Mutations in an antibody Fv designed against SdhE

The binder covers a largely helical surface of the FAD assembly factor SdhE from Sulfuricella, where a tryptophan sits among arginines and histidines, with acidic residues nearby. All structures are predictions, and the changes in binding come from computational scoring of those interfaces, not from measurement.

Target sequence: MISEEENSVGDLTPCPSPLTHHSRIRWDCRRGMLELDIVLARFMEQNFERLTQQEVEAFKELLAYSDPDLWGLLQSTDTGVDDNVRKVLLLLRQY

Starting Fv: VH: EVKLDETGGGLVQPGRPMKLSCVASGFTFSNAEMNWVRQSPEKGLEWVAQIDPAIVNSETYYSDSVKGRFTISRDDSKSSVYLQMNNLRAEDMGIYYCTSLGFTGDYWGQGTLVTVSA VL: DVVMTQTPLSLPVSLGDQASISCRSSQSLEDEYGNTYLHWYLQKPGQSPKLLIYKASNRESGVPDRFSGSGSGTDFTLKISRVEAEDLGVYFCSQNYDDTYTFGGGTKLEIK

Predicted complex (target, then binder):
């Protein structure tokens, strides 16, 4: 796993791992589209704490899409996506 | 409607401890990254400590100025976050805000005043 | 730690003028997807800070369109196209690129 290499917050022995940037997720859930804000708020409330780390990474990738592209993915059927992305998309669609 | 209520501030002598509490309502607290941010006339806004949600093991982070003296903790069953402050110094004086940043809506409490006086 | 430096410390303006506030970070705040974790707050006297702009350029709900944010990497700007009396207060930038927060020292917007 990721080794500790830098101190970014005082005397804590932090070594940022690829999976420690979860605070960015909360800022990435803020969208310019009300429909997405509603979906993401419900998902964060009901699903996020039960995700595996691989599913969290898949969620981060989805959040990198623009509002129109992410909304389009939520409205379409899945082809060619990996299992973790598919799982997160299914949870997001559980309106 | 989101509400963050800080309590526990007041007058304390240098070197003494104090514990702040913050009770949250109106959002899913267990998913929230919680912070303490303080404000003084000399330094403005200064982040103090952070505690992560349980999914990332409720990891804690501290600014250099408080590391080793302050401890942040949470009790998700009570929707509460705490700041145990030991060995308080004059530079710790200020208004302490409980915050949940980055979620839908930016949430700050009204603050609780900590006065450190010889 | 990421150091956030704001300029100017005080910005006197006339009502109706454009105002520009600068924030510089000691390291890039941009991730591999192009997201920038730089935020702007306004604190009015007697109030807690309120979010204006998130992720460099996105206005928070209810913030007038005379506020705009720009910049990338380490250099960021908040602009107010026409200053109104309600815009007075102290503006802070902040970052959370490294999963913790740091704030700039603040810029006081005041009327000449």
């Amino acid at each position: 796993m990721i080794s500790e290499e830098e101190n970014s917050v005082g005397d804590l022995t932090p070594c940022p791992s690829p999976l420690t940037h979860h605070s960015r997720i909360r800022w990435d859930c803020r969208r310019g589209m009300l429909e997405l804000d509603i979906v993401l708020a419900r998902f964060m409330e009901q699903n996020f704490e039960r995700l595996t780390q691989q599913e969290v990474e898949a969620f981060k990738e989805l959040l990198a899409y623009s509002d129109p592209d992410l909304w389009g993915l939520l409205q379409s059927t899945d082809t060619g996506v990996d299992d973790n992305v598919r799982k997160v998309l299914l949870l997001l669609r559980q309106y | 409607e989101v509400k963050l209520d800080e309590t526990g501030g007041g007058l304390v002598q240098p070197g003494r401890p104090m514990k702040l509490s913050c009770v949250a309502s109106g959002f899913t607290f267990s998913n929230a990254e919680m912070n303490w941010v303080r404000q003084s006339p000399e330094k403005g806004l200064e982040w103090v400590a952070q505690i992560d949600p349980a999914i990332v093991n409720s990891e804690t982070y501290y600014s250099d100025s408080v590391k080793g003296r302050f401890t942040i903790s949470r009790d998700d069953s009570k929707s509460s976050v705490y700041l145990q402050m030991n060995n308080l110094r004059a530079e710790d004086m200020g208004i302490y805000y409980c915050t949940s940043l980055g979620f839908t809506g930016d949430y700050w409490g009204q603050g609780t005043l900590v006065t450190v006086s010889a | 730690d990421v150091v956030m430096t704001q300029t100017p410390l005080s910005l006197p303006v006339s009502l109706g003028d454009q105002a520009s506030i600068s924030c510089r970070s000691s390291q890039s705040l941009e991730d591999e997807y192009g997201n920038t974790y730089l935020h702007w707050y306004l604190q009015k006297p007697g109030q807690s800070p309120k979010l204006l702009i998130y992720k460099a350029s996105n206005r928070e709900s209810g913030v007038p369109d005379r506020f705009s944010g720009s910049g990338s990497g380490t250099d960021f700007t908040l602009k107010i196209s026409r200053v109104e009396a309600e815009d007075l207060g102290v503006y802070f930038c902040s970052q959370n690129y490294d999963d913790t927060y740091t704030f700039g020292g603040g810029t006081k917007l005041e009327i000449k």

Binder residues carry H: for the heavy chain or L: for the light chain, and unprefixed residues belong to the target. Numbering is sequential along each chain. At the start, the light chain surrounds R24, W27 and D28, the heavy chain reaches H22, R26, M44, E45 and E49, and both meet R30. Each step is made from the current lead, initially the starting Fv, and compared with it.

Step 1 introduces H:G102S in CDR-H3, and the predicted effect on binding is detrimental. The glycine lies at the edge of contact with R26, W27 and R30, whereas the serine only grazes R30. H:L101 comes to rest against W27, but H:D52 loses its hydrogen bond to H22. Even a small side chain may disturb a loop shaped around glycine. The lead is unchanged.

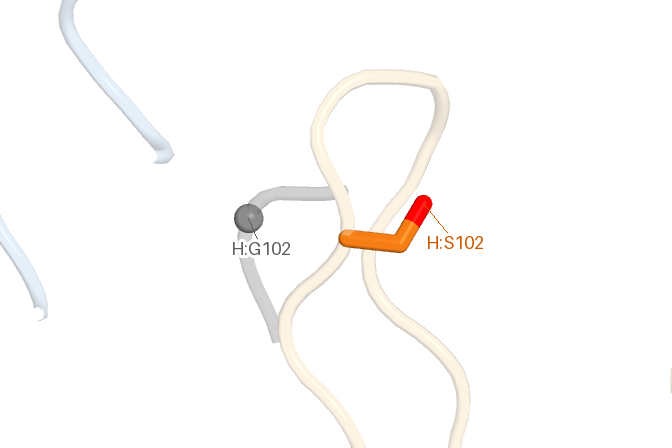
H:G102S, with the old binder laid onto the new pose and no target residue near enough to draw; close-ups show the old side chain in gray, the new one in orange and target residues in blue. In every panel, a dashed line is a polar contact in that particular model; the text counts only contacts that most of the models share.

Step 2 combines H:F103R with L:D31T, and the variant is predicted to bind far more weakly than the current lead. H:F103, in CDR-H3, lies against R26 and M44 and hydrogen-bonds to R30 through its backbone, while L:D31, in CDR-L1, only brushes R24. The variant yields no reliable pose, so its contacts are unknown. Adding positive charge and removing negative charge near target arginines is plausibly unfavorable, but neither mutation can be blamed individually. Both are dropped.

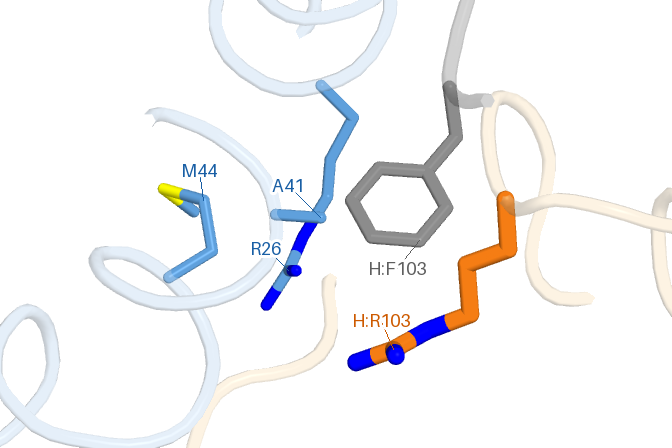
H:F103R with target residues R26, A41 and M44.

For H:N31T in step 3, the computed binding outcome is a gain. This CDR-H1 position keeps its backbone hydrogen bond to R26. The asparagine's hydrogen bond to the E45 backbone gives way to packing of threonine against E45, while H:D52 stops packing against H22. The compact, branched side chain may fit this spot better than a more flexible amide. The variant becomes the current lead.

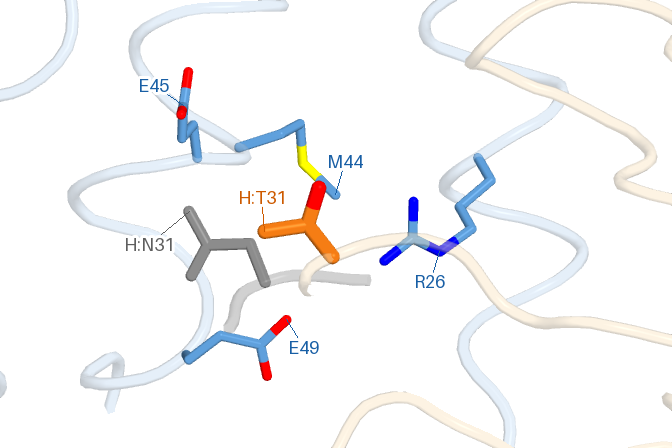
H:N31T with target residues R26, M44, E45 and E49.

In step 4, L:Y33N in CDR-L1 has a strongly detrimental effect on predicted binding. The tyrosine spans E61 and A64, but asparagine retains only A64. A new hydrogen bond from L:K55 to the W27 backbone does not compensate. A small amide probably cannot cover the surface that the ring does, and the tyrosine stays.

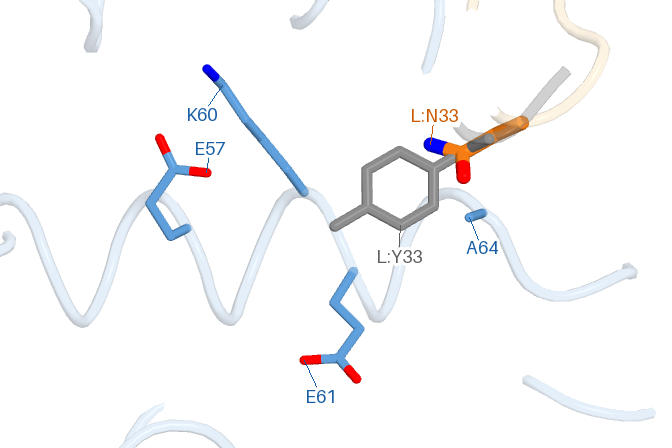
L:Y33N with target residues E57, K60, E61 and A64.

Step 5 makes L:Y97L in CDR-L3, and the variant is expected to bind more weakly than the current lead. Like tyrosine, leucine lies against R24 and keeps the backbone hydrogen bond to it. The differences appear around S23, which loses hydrogen bonds from L:N96 and L:D99 and gains one from H:E33. The cost may therefore arise in the neighboring loop residues. The mutation is not kept.

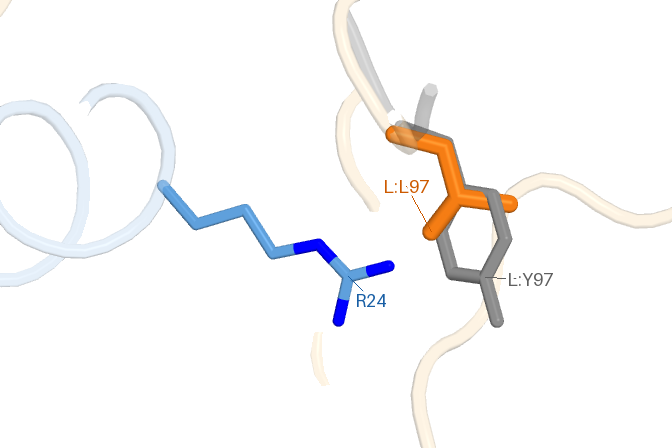
L:Y97L with target residue R24.

Step 6 pairs H:D52E with L:Y97L, and the modelled outcome relative to the lead is a loss. H:D52, in CDR-H2, has no persistent target contact in the lead, whereas the longer glutamate reaches R26 to form a salt bridge. H:E33 also bridges to R26 and engages S23. However, L:L97 holds R24 only through its backbone, and L:N96 and L:D99 again lose their bonds to S23. The added charge pairs do not rescue the leucine variant, and the lead stands.

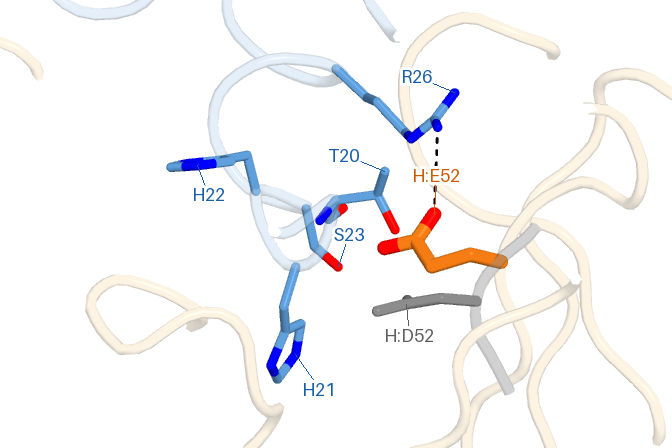
H:D52E with target residues T20, H21, H22, S23 and R26.

The predicted effect of L:Y37F, in step 7, is severely detrimental. This CDR-L1 tyrosine nestles against R24, W27 and D28 and hydrogen-bonds to D28. Phenylalanine lacks only the hydroxyl, yet the variant cannot be placed on the target with confidence. The bond to D28 is thus a likely anchor, although there is no dependable structure to confirm this. The tyrosine is retained.

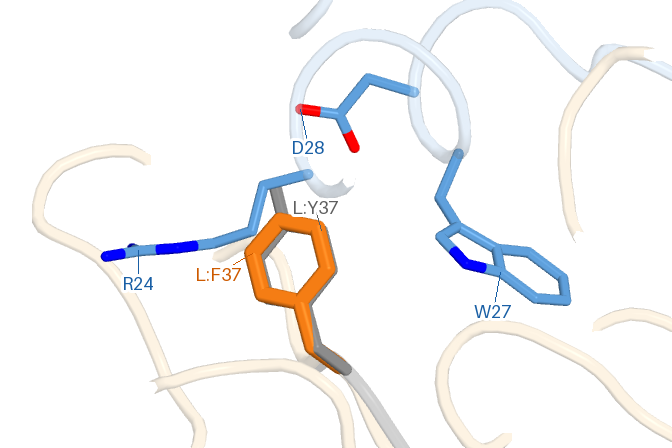
L:Y37F with target residues R24, W27 and D28.

Step 8 introduces L:Y33D, and the variant is computed to bind much more weakly than the lead. Aspartate keeps neither of the tyrosine's contacts with E61 and A64, and H:V56 loses its contact with H22. As with asparagine, the missing ring is a likely cause, and a negative charge near E61 may add repulsion. The mutation is discarded.

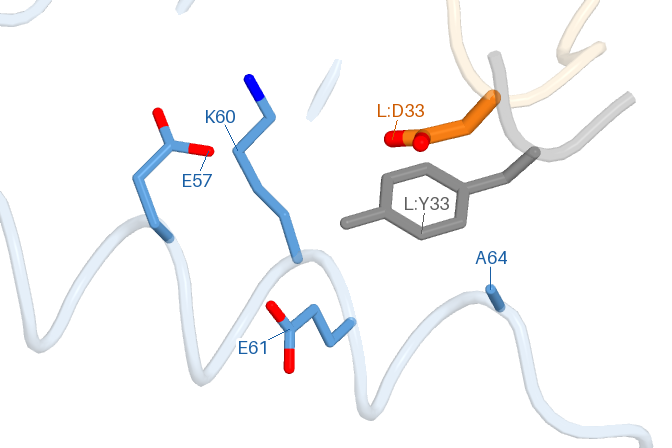
L:Y33D with target residues E57, K60, E61 and A64.

Step 9 combines H:G102S and L:Y97L, for a large predicted loss. The backbone hydrogen bonds from these positions to R30 and R24 survive, but the leucine does not pack against R24. L:Y33 leaves E61 and L:N96 releases S23, while H:S30 and H:T31 pick up E49 and H:E33 meets S23. Each mutation was unfavorable alone, so their costs may accumulate. Neither is carried forward.

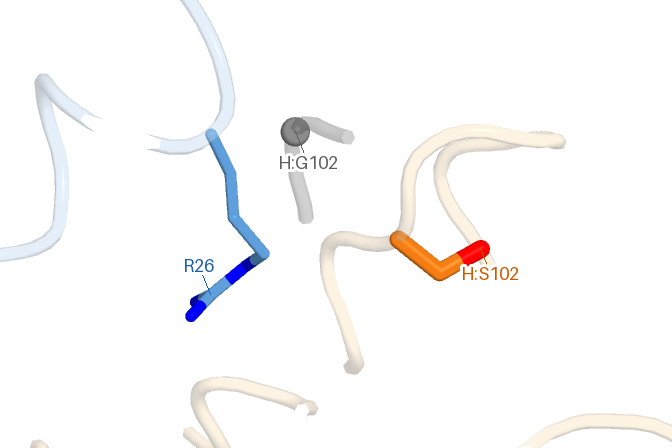
H:G102S, with the old binder laid onto the new pose, and target residue R26.

In step 10, L:K55V in CDR-L2 is detrimental to modelled binding. Valine preserves the packing against W27 but cannot form the lysine's salt bridge with D28. New hydrogen bonds link L:N35 to D28 and L:Y33 to E57, while packing is lost at E45, E49 and A64. A long, positive side chain appears better suited to a site beside both a tryptophan and an aspartate, and the lysine stays.

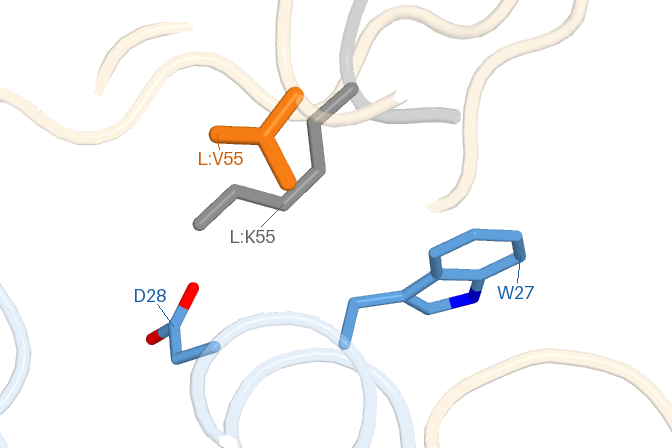
L:K55V with target residues W27 and D28.

Step 11 makes H:V56F and H:L101I together, and the variant is predicted to bind about as well as the lead. In CDR-H2, the valine touches only H22, whereas phenylalanine also reaches M44 and F48. In CDR-H3, isoleucine skims W27 just as leucine does. L:Y97 adds a backbone hydrogen bond to H21. The contacts do not explain why the extra packing brings no benefit, and the lead is unchanged.

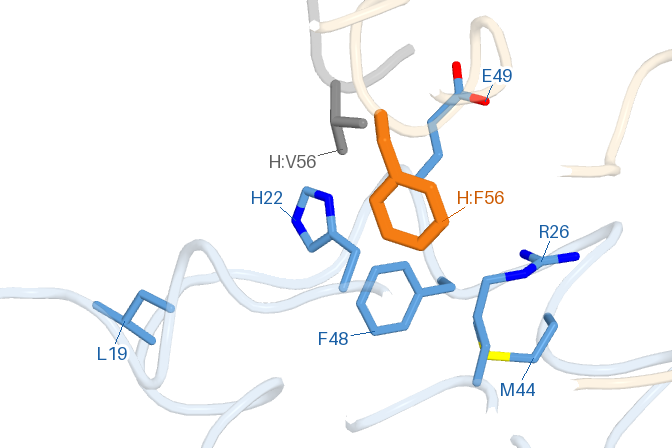
H:V56F with target residues L19, H22, R26, M44, F48 and E49.

For L:Y101E in step 12, the expected binding outcome is a loss. This CDR-L3 tyrosine hydrogen-bonds to W27, while glutamate makes no lasting contact. The binder shifts: L:N96 and L:D99 lose their bonds to S23, L:D99 stops packing against H21, and H:L101 settles against W27. The tyrosine may both hold W27 and help position its own loop, and it is retained.

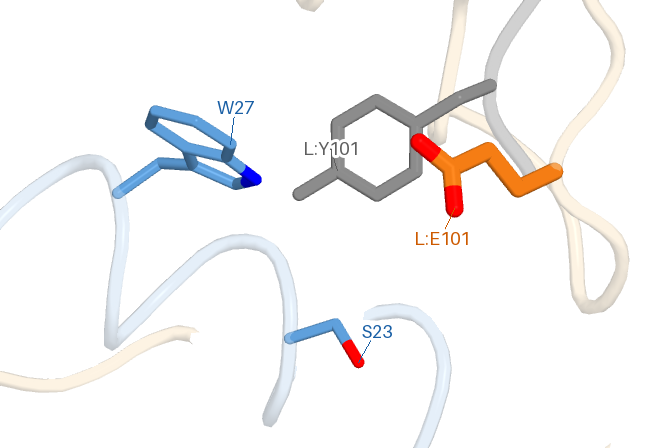
L:Y101E with target residues S23 and W27.

Step 13 introduces L:Y33H, with a detrimental effect on computed binding. Histidine keeps the contact with A64 but not that with E61. The penalty is smaller than for asparagine or aspartate, which suggests that a smaller aromatic ring partly substitutes for tyrosine. The lead stands.

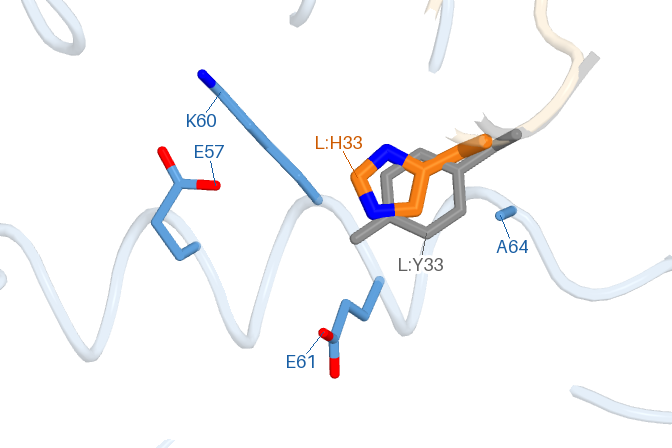
L:Y33H with target residues E57, K60, E61 and A64.

With L:Y54S in step 14, the variant is predicted to bind less tightly than the lead. This framework tyrosine lies against both W27 and R30, and serine keeps only W27. An aromatic face is a good partner for arginine, so losing the R30 contact probably accounts for the result. The mutation is dropped.

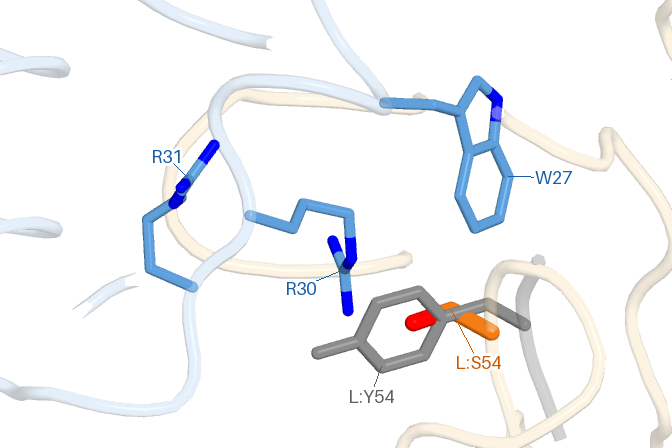
L:Y54S with target residues W27, R30 and R31.

Step 15 pairs H:V56F with L:Y97L, and the modelled outcome against the current lead is a gain. The binder shifts, and the phenylalanine extends the valine's H22 contact to I25, F48 and target V56. The leucine keeps both the packing and the backbone bond at R24. H:S30 gains a hydrogen bond to E49, H:T31 gains one to R26, and H:E33 meets S23. Contacts are lost between H:T31 and E45, H:G102 and R30, and H:F103 and C29.

Because L:Y97L alone was unfavorable, burial of the phenylalanine in this mostly hydrophobic patch is a likely source of the gain. H:V56F was never tested alone, however, and its pairing with H:L101I was neutral, so the benefit may depend on the combination. Both mutations join H:N31T in the current lead.

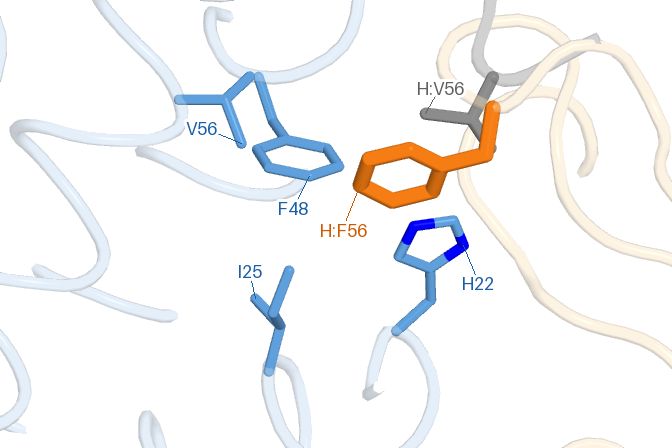
H:V56F, with the old binder laid onto the new pose, and target residues H22, I25, F48 and V56.

In step 16, H:T104Y in CDR-H3 has a strongly detrimental predicted effect. The threonine only brushes R30, while tyrosine reaches D37 and A41. Meanwhile H:D106 leaves W27, L:N96 loses its bond to the S23 backbone, and L:D98 loses its salt bridge with R24. The bulky ring may find new surface at the expense of the central contacts. The threonine stays.

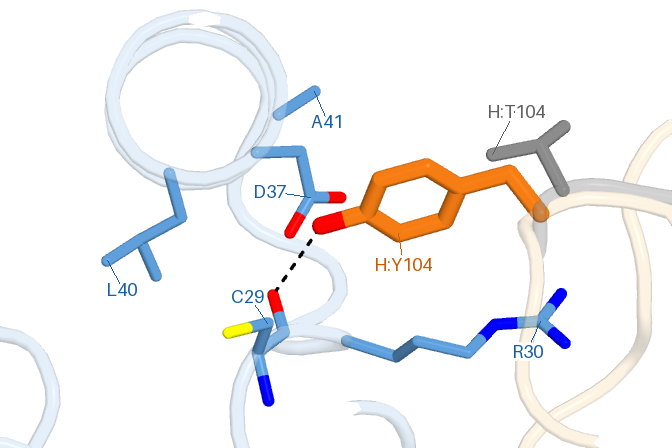
H:T104Y with target residues C29, R30, D37, L40 and A41.

Step 17 makes L:N96Y in CDR-L3, and the variant is expected to bind far more weakly than the lead. The asparagine hydrogen-bonds to both the side chain and the backbone of S23. Tyrosine keeps the side-chain bond and lies against S23 and W27, and H:F103 gains contact with M44. However, H:F103 loses its backbone bond to R30, H:D106 its contact with W27, and L:D98 its salt bridge with R24. The ring probably crowds a site suited to a small polar residue, and it is not kept.

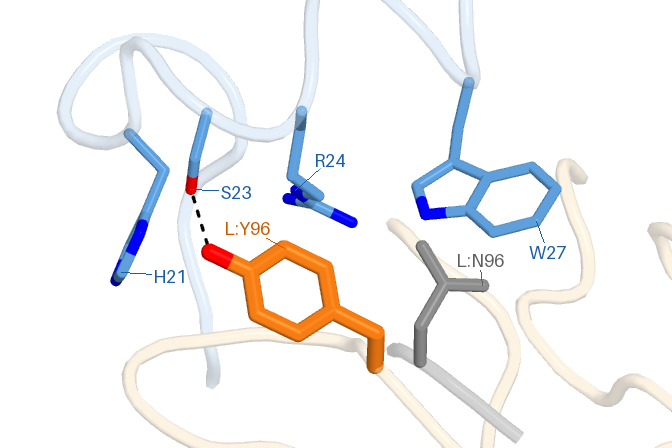
L:N96Y with target residues H21, S23, R24 and W27.

The best design overall is that of step 15, carrying H:N31T, H:V56F and L:Y97L. It is predicted to bind far better than the starting Fv, with moderate confidence in the modelled interface.

Final Fv: VH: EVKLDETGGGLVQPGRPMKLSCVASGFTFSTAEMNWVRQSPEKGLEWVAQIDPAIFNSETYYSDSVKGRFTISRDDSKSSVYLQMNNLRAEDMGIYYCTSLGFTGDYWGQGTLVTVSA VL: DVVMTQTPLSLPVSLGDQASISCRSSQSLEDEYGNTYLHWYLQKPGQSPKLLIYKASNRESGVPDRFSGSGSGTDFTLKISRVEAEDLGVYFCSQNLDDTYTFGGGTKLEIK

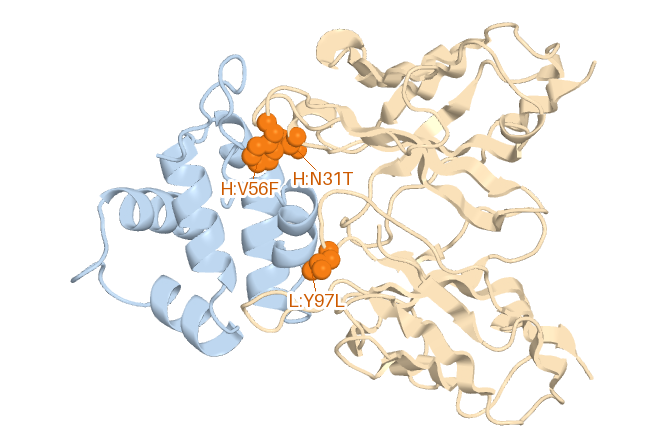
The whole final complex, with the target in pale blue, the binder in pale orange and side chains that differ from the start as orange spheres.

The predictions favor a binder that encloses W27 and holds the stretch from S23 to R30. They favor tyrosines at L:37 to bond with D28, at L:101 to bond with W27, at L:54 to cover R30 and at L:33 to lie against A64, along with lysine at L:55 and asparagine at L:96. On the heavy chain, they favor threonine at H:31 near R26 and E49, and phenylalanine at H:56 against I25 and F48, the latter when paired with leucine at L:97. H:F103 and L:D31 are best left in place, although they were changed only together. The changes to avoid are shrinking the interface tyrosines or making them acidic, removing the L:Y37 hydroxyl, replacing H:G102 with serine, and adding bulky rings at H:104 or L:96. New contacts appear to help only when the hold on S23, R24 and W27 survives.